The target is the transcriptional repressor RbsR from Enterobacteriaceae.

Target sequence: MTSDFEFGGGFSAMQQLLALPQRPQAVFVGNDAMAVGAYQALYQAGLQIPQDMALVGYDDIELARYMTPPLTTIHQPKDELGELAIDVLIHRMADPQQIQQRVQLTPELVVRGSA

Starting binder: GRIVRYDFAGFSFAFDEAFLALFADDDDGKRFFRALIAALFDDDDDDDDDDDDREARPLARQLRRLLRGRPFAVIQPTPGGNFSFLYAPARLRQ

A model of the two together, with the target as the first chain:
């Protein structure tokens, strides 16, 4: 679910951070789409990632592994959760007396080149 | 077939819709992000809330190690397509 406002929002947000009297040296961006915009702002400013500013994103969208440098981000196991939920549902249909199960998968930090 | 398959995997006519709703959206991802931010900034001094073995606390520790004391900011999406900032240390916003 990527939209133009996320790319533009990330770009605008990074420009504001770059205008601060004391710039941060790292930024944690609330989703990877905004991180794409942030990359562009840093590029236009002539700054290098992670040397001038490290970035961490959130979601681990497919594009994250192909950015330059590849984006360090947080992977949410959404595909695994969906597969597991379907398996649990099918098992419950085969045995309706079974107690409903809860399954929890943990998000993970995926370290790549941006931080 | 197609009567039920576009729900996810095409199996929905005998399904409990409340069960499917538990796994159908990204609200859990947004809730986890907020918990992660809270854990990341909770170290401002205080404390160890040492009673939390929540999923976000271990990841917040990894993020803090990765950031290694550097001044950093968080860009948070907000409703309406906007965003807000959090800063560590707070003097960065000046």
């Amino acid at each position: 679910m990527t939209s133009d406002f996320e790319f533009g929002g990330g770009f605008s947000a990074m420009q504001q951070l770059l205008a601060l009297p004391q710039r941060p040296q790292a930024v944690f961006v609330g989703n990877d789409a905004m991180a794409v915009g942030a990359y562009q702002a840093l590029y236009q400013a002539g700054l290098q990632i992670p040397q001038d500013m490290a970035l961490v994103g959130y979601d681990d969208i497919e594009l994250a592994r192909y950015m330059t440098p590849p984006l360090t981000t947080i992977h949410q196991p959404k595909d695994e959760l969906g597969e597991l939920a379907i398996d649990v549902l099918i098992h419950r249909m085969a045995d309706p007396q079974q107690i409903q199960q809860r399954v929890q998968l943990t998000p993970e930090l995926v370290v790549r080149g941006s931080a | 077939g197609r009567i039920v398959r576009y729900d996810f995997a095409g199996f929905s006519f005998a399904f409990d819709e409340a069960f499917l709703a538990l796994f159908a959206d990204d609200d859990d991802g947004k809730r986890f992000f907020r918990a992660l931010i809270a854990a990341l900034f909770d170290d401002d001094d205080d404390d160890d809330d040492d009673d939390d073995d929540r999923e976000a606390r271990p990841l917040a520790r990894q993020l803090r190690r990765l950031l290694r004391g550097r001044p950093f900011a968080v860009i948070q999406p907000t409703p309406g397509g906007n965003f807000s900032f959090l800063y560590a240390p707070a003097r960065l916003r000046q």

All structures and binding outcomes described here are computational predictions, and none comes from an assay.

## Mutant 1

How does the binder substitution p.Phe85Trp compare with the starting design?

Prediction: It scores below the start, which remains the current lead. On the binder's fourth strand, Phe85 rests against target helix residues Ala13, Gln16 and Leu17. Tryptophan keeps Leu17, hydrogen-bonds to Gln16 and reaches target Leu20, but leaves Ala13. The binder shifts, and its Phe33 loses a backbone hydrogen bond to target Tyr58. The larger ring may fit only at a cost elsewhere.

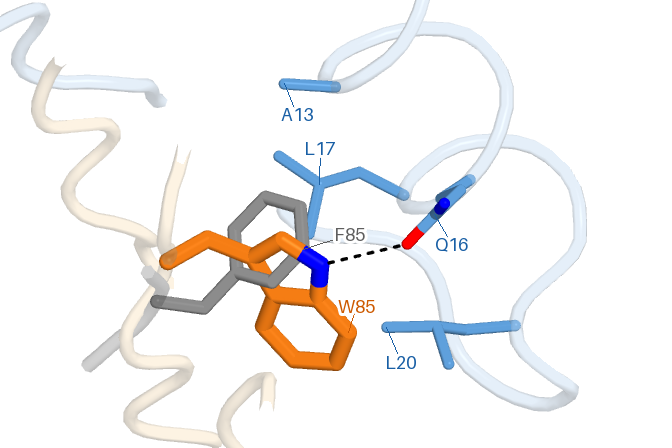
The p.Phe85Trp site, with the old side chain gray, the new one orange, and target Ala13, Gln16, Leu17 and Leu20 blue. Each close-up shows one of several predicted models, with close polar atoms joined by dashes; a bond that most other predictions lack is treated as absent in the text.

## Mutant 2

What happens when p.Phe19Leu is paired with p.Val74Ser?

Prediction: The mutant scores far below the current lead, and no reliable bound arrangement emerges. In the lead, binder Phe19 in the first helix only grazes target Ala85, while binder Val74 on the third strand lies against target Phe28. Polar serine may suit that aromatic surface poorly, or the smaller leucine may loosen the binder's fold.

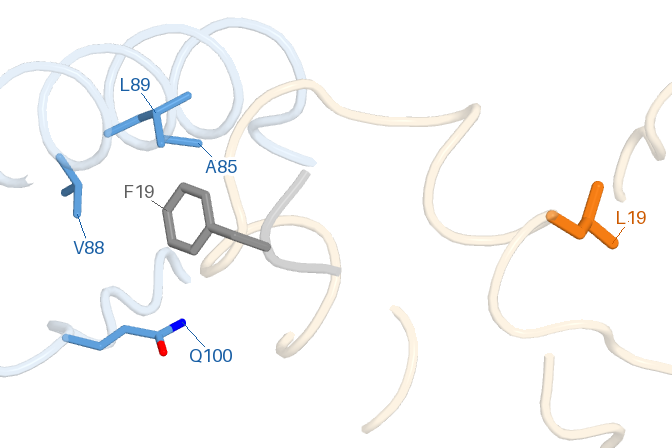
The p.Phe19Leu site, with the mutant overlaid on the lead's pose beside target Ala85, Val88, Leu89 and Gln100.

## Mutant 3

How does the binder fare with p.Arg70His and p.Ile75Leu?

Prediction: The pair is predicted to weaken binding greatly. In the lead, binder loop residue Arg70 meets target Gln25, and binder Ile75 on the third strand nestles among target Ala13, Leu17, Val27, Val29 and Met34. Leucine branches differently and might fit less well, but the mutant cannot be placed with confidence, and neither substitution can be singled out.

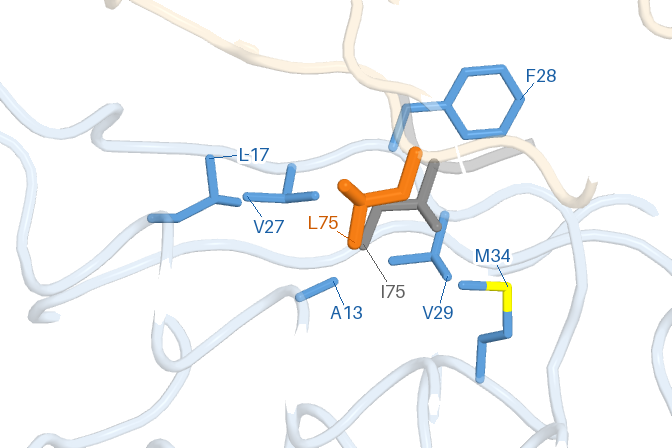
The p.Ile75Leu site with target Ala13, Leu17, Val27, Phe28, Val29 and Met34.

## Mutant 4

What is the effect of p.Ile75Ala together with p.Leu92Arg?

Prediction: This mutant scores below the current lead. Binder Ala75 retains the backbone hydrogen bonds to target Phe28 and Gly30 but gives up isoleucine's hydrophobic contacts. In a binder loop, Leu92 meets target Gln22 and Pro24, whereas arginine finds no lasting partner. The pose also moves. Lost nonpolar contact at either position could account for the result.

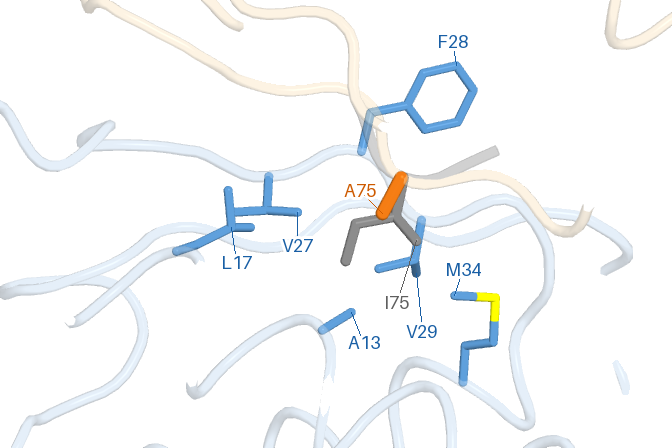
The p.Ile75Ala site with target Ala13, Leu17, Val27, Phe28, Val29 and Met34.

## Mutant 5

What does p.Gly81Pro do in the binder's fourth strand?

Prediction: It is expected to weaken binding. Glycine only brushes target Phe5, while proline sits against it, so the contacts do not explain the decline. Proline restricts the backbone and lacks an amide hydrogen, which may strain the strand.

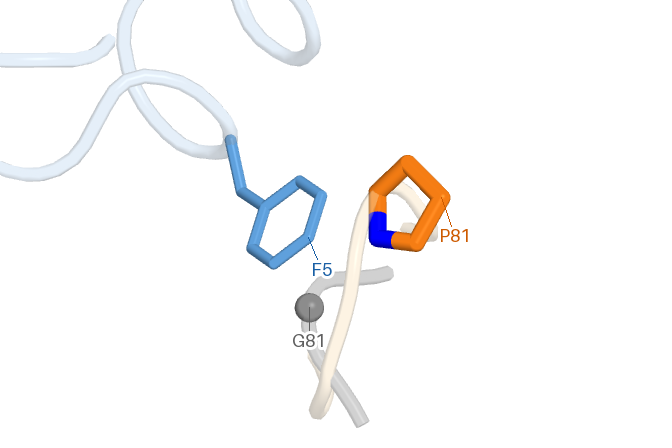
The p.Gly81Pro site beside target Phe5.

## Mutant 6

Where does a binder carrying p.Ala73Ile and p.Phe83Met rank?

Prediction: It scores below the current lead. On the binder's third strand, Ile73 keeps alanine's contacts with target Leu17 and Pro24 and its backbone bonds to target Ala26 and Phe28. On the fourth, Met83 loses phenylalanine's contacts with target Ser12 and Gln16. Binder Arg70 and Pro71 also let go of target Gln25. Crowding by isoleucine and loss of the broad ring are both plausible causes.

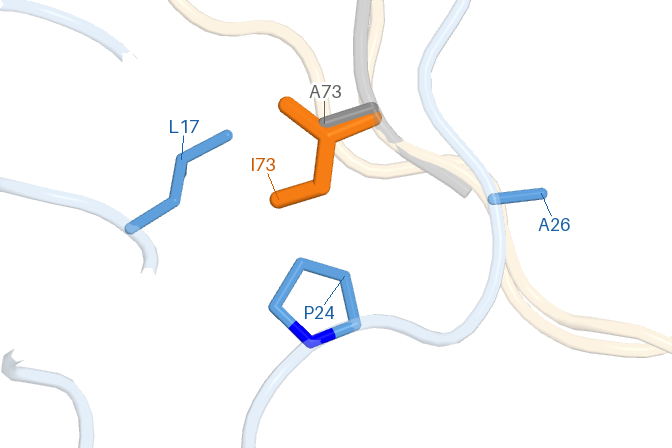
The p.Ala73Ile site with target Leu17, Pro24 and Ala26.

## Mutant 7

What follows from p.Glu55Val in the binder's third helix?

Prediction: It is predicted to strengthen binding, and the mutant becomes the current lead. Glutamate has no stable target contact, whereas valine settles against target Pro107. A small hydrophobic group probably suits that nonpolar ring better than a charge does. The gain comes despite a shift in pose and the loss of contact between binder Leu40 and target Phe28.

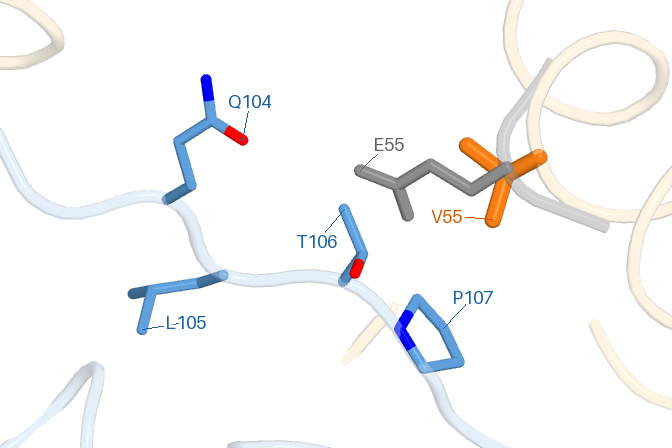
The p.Glu55Val site with target Gln104, Leu105, Thr106 and Pro107.

## Mutant 8

With binder Val55 in place, how do p.Ile3Val and p.Gln76Leu fare?

Prediction: Together they score below the current lead. These positions, on the binder's first and third strands, make no persistent target contact before or after. Binder Leu92 loses touch with target Gln22 and Pro24, but contacts at the substituted sites offer no explanation.

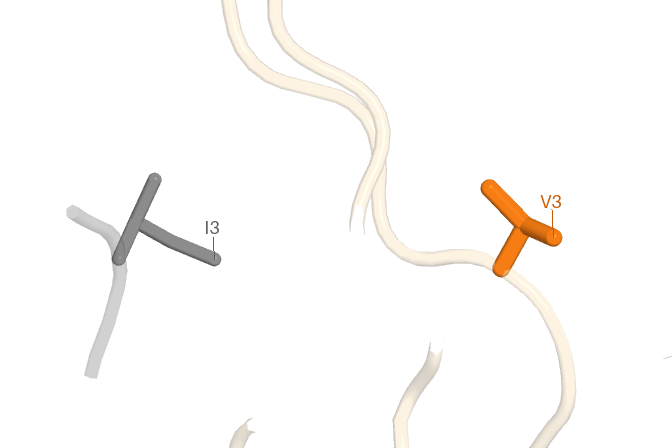
The p.Ile3Val site, with the old binder overlaid on the new pose and no target residue near enough to draw.

## Mutant 9

How does p.Pro58Arg in the binder's third helix affect binding?

Prediction: Modelled binding weakens. Proline makes no consistent target contact, and arginine merely skims target Thr106 and Pro107. As the pose shifts, binder Leu40 regains target Phe28, binder Tyr87 trades target Leu17 for Pro24, and binder Leu92 disengages. The long, charged side chain seems to offer too little to offset this rearrangement.

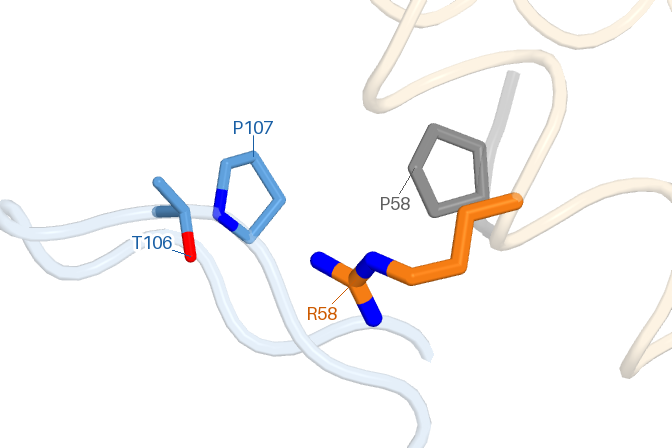
The p.Pro58Arg site beside target Thr106 and Pro107.

## Mutant 10

What does p.Ile75Val do on its own?

Prediction: It scores below the current lead. Valine preserves the backbone bonds and still touches target Ala13, Val29 and Met34, but no longer reaches Leu17 or Val27. Being a carbon shorter, it probably fills this hydrophobic patch less completely in the present lead.

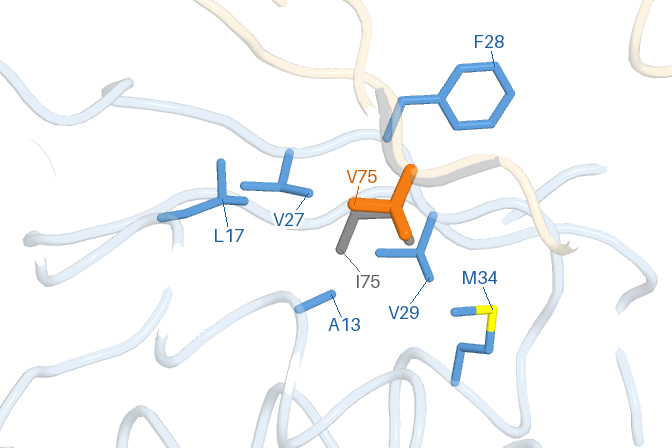
The p.Ile75Val site with target Ala13, Leu17, Val27, Phe28, Val29 and Met34.

## Mutant 11

What results from combining p.Ile3Val with p.Pro71Arg?

Prediction: The mutant scores about level with the current lead and is not carried forward. Binder Val3 lightly touches target Gln100 through Val103. In the loop before the binder's third strand, Arg71 keeps proline's backbone bonds to target Gln25 and Ala26, and its new contacts include a hydrogen bond to the backbone of target Arg23. The pose shifts and binder Val74 and Leu92 lose their contacts, perhaps cancelling the gains.

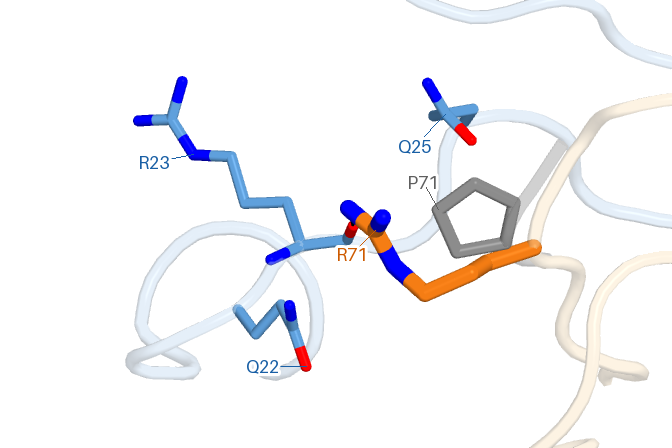
The p.Pro71Arg site with target Gln22, Arg23 and Gln25.

## Mutant 12

How does the design respond to p.Ala88Leu in a binder loop?

Prediction: It scores far below the current lead. Neither side chain holds a contact with the target, yet the binder moves. Its Tyr87 leaves target Leu17 and its Leu92 leaves target Pro24, although its Leu40 recovers target Phe28. Extra bulk may displace the loop, but the contacts hardly explain so large a drop.

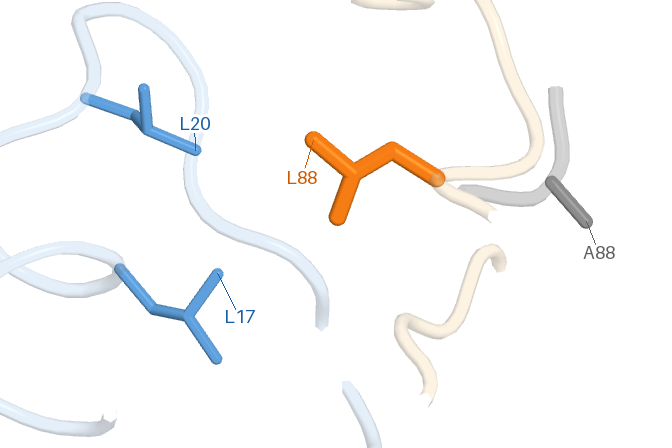
The p.Ala88Leu site with target Leu17 and Leu20.

## Mutant 13

What happens with p.Phe72Leu and p.Pro89Asn together?

Prediction: The mutant scores above the current lead and replaces it. On the binder's third strand, Leu72 keeps phenylalanine's contact with target Ala26 and adds Val27. Binder loop residue Asn89 hydrogen-bonds to the backbone of target Gln22, where proline has no steady partner. Elsewhere, binder Phe33 and Leu67 gain target Val29 and Val56, respectively, and binder Arg70 bonds to the backbone of target Gln25. Binder Val74 loses target Phe28, and binder Ile75 loses target Leu17 and Met34. A closer strand fit and a new polar anchor may both help, but neither substitution is tested alone.

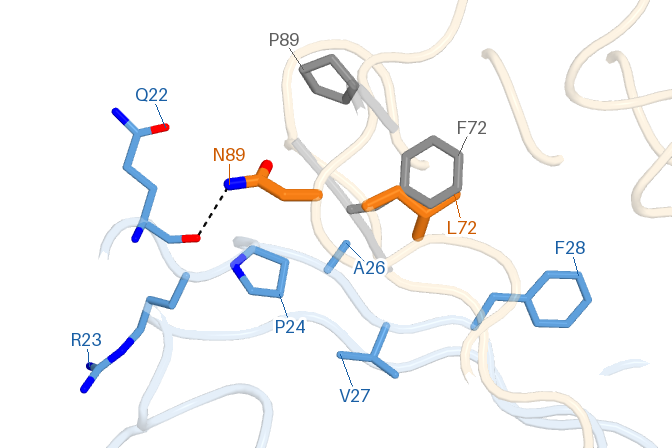
The p.Phe72Leu and p.Pro89Asn sites with target Gln22, Arg23, Pro24, Ala26, Val27 and Phe28.

## Mutant 14

On this new lead, what do p.Ile75Val and p.Phe85Ile do?

Prediction: Computed binding is about unchanged, and the lead stays. Binder Val75 loses target Val27. Binder Ile85 keeps only target Leu17, while binder Phe83 picks up target Gln16. Valine may cost less here than in mutant 10 because this lead's Ile75 already makes fewer contacts, though the accompanying substitution could also compensate.

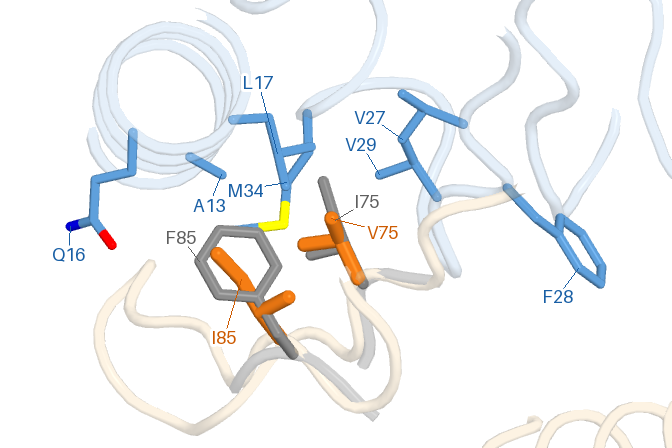
The p.Ile75Val and p.Phe85Ile sites with target Ala13, Gln16, Leu17, Val27 and Val29.

## Mutant 15

How does p.Pro71Arg fare alone?

Prediction: It roughly ties with the current lead and is not kept. Arginine again adds a hydrogen bond to the backbone of target Arg23, but neighbouring binder Arg70 loses its bonds to the backbone of target Gln25 and Pro50. The loop appears to exchange polar contacts without a net gain.

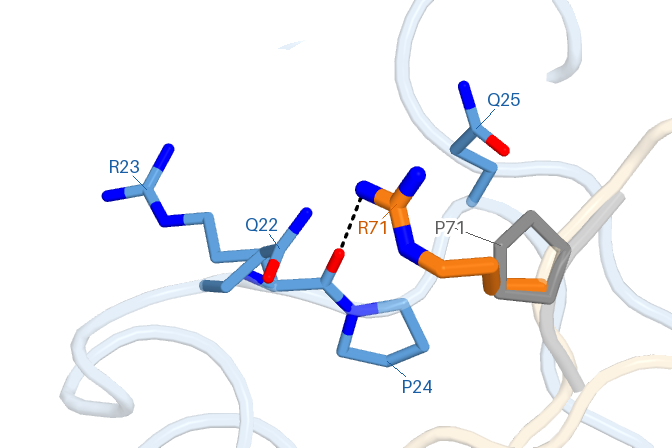
The p.Pro71Arg site with target Gln22, Arg23, Pro24 and Gln25.

## Mutant 16

What is the effect of p.Phe11Ala on the binder's second strand?

Prediction: It scores about the same as the current lead, which is retained. Phenylalanine has no lasting target contact, and alanine only grazes target Gln98. Binder Ala14 and Phe15 gain contacts with target Arg102 and Leu84, respectively, without evident benefit. The ring seems dispensable at this interface.

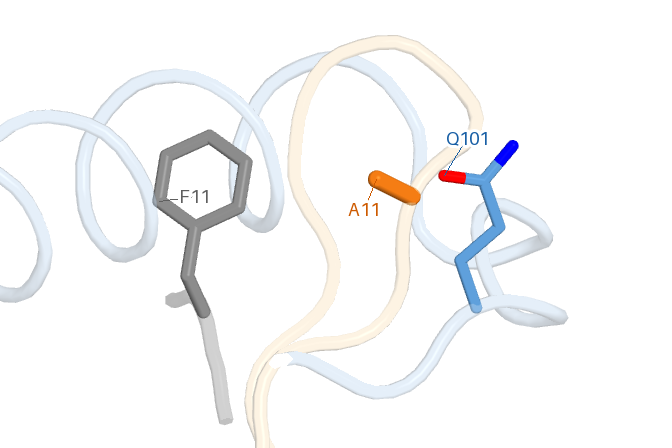
The p.Phe11Ala site near target Gln101, with the old binder overlaid on the new pose.

## What the predictions favor

The best design is mutant 13, which carries p.Glu55Val, p.Phe72Leu and p.Pro89Asn. It scores far above the start, and its interface is modelled with confidence.

Final binder: GRIVRYDFAGFSFAFDEAFLALFADDDDGKRFFRALIAALFDDDDDDDDDDDDRVARPLARQLRRLLRGRPLAVIQPTPGGNFSFLYANARLRQ

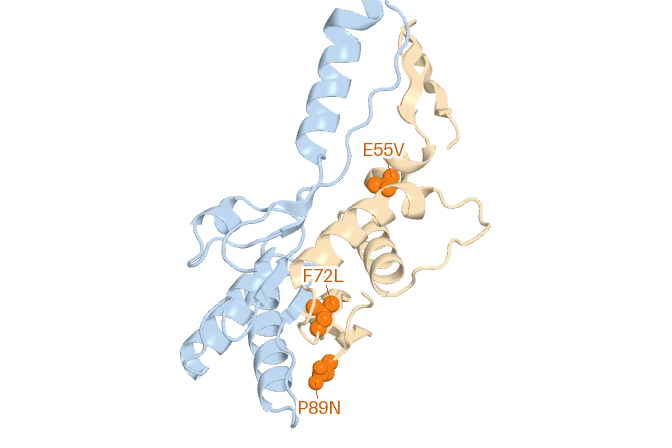
The final complex, with the target pale blue, the binder pale orange and side chains that differ from the start as orange spheres.

The predictions favor a binder that pairs backbone to backbone with the target's Gln25 to Gly30 stretch, here through binder Pro71, Ala73 and Ile75. Along that strand, the best design has leucine at 72, a small residue at 73 and a beta-branched hydrophobic one at 75. Binder Phe83 and Phe85 cover the adjacent target helix, from Gly9 to Leu17.

The binder's helices supply more nonpolar surface. Phe32, Phe33, Leu36 and Ile37 gather around target Phe28 and Tyr58, while binder Leu59, Leu63 and Leu67 cover target Val56, Ile74 and Leu109. The only gain traced to a single substitution is valine at binder position 55, facing target Pro107. At the polar edge, binder Arg70 and Asn89 offer hydrogen bonds to the backbone of target loops.

In the binder, the predictions disfavor tryptophan at 85, proline at 81, arginine at 58 and especially leucine at 88. Shortening Ile75 brings no gain and can be costly. Serine at 74, leucine at 75 and the other substitutions seen only in lower-scoring pairs also deserve caution, although their individual effects remain unresolved.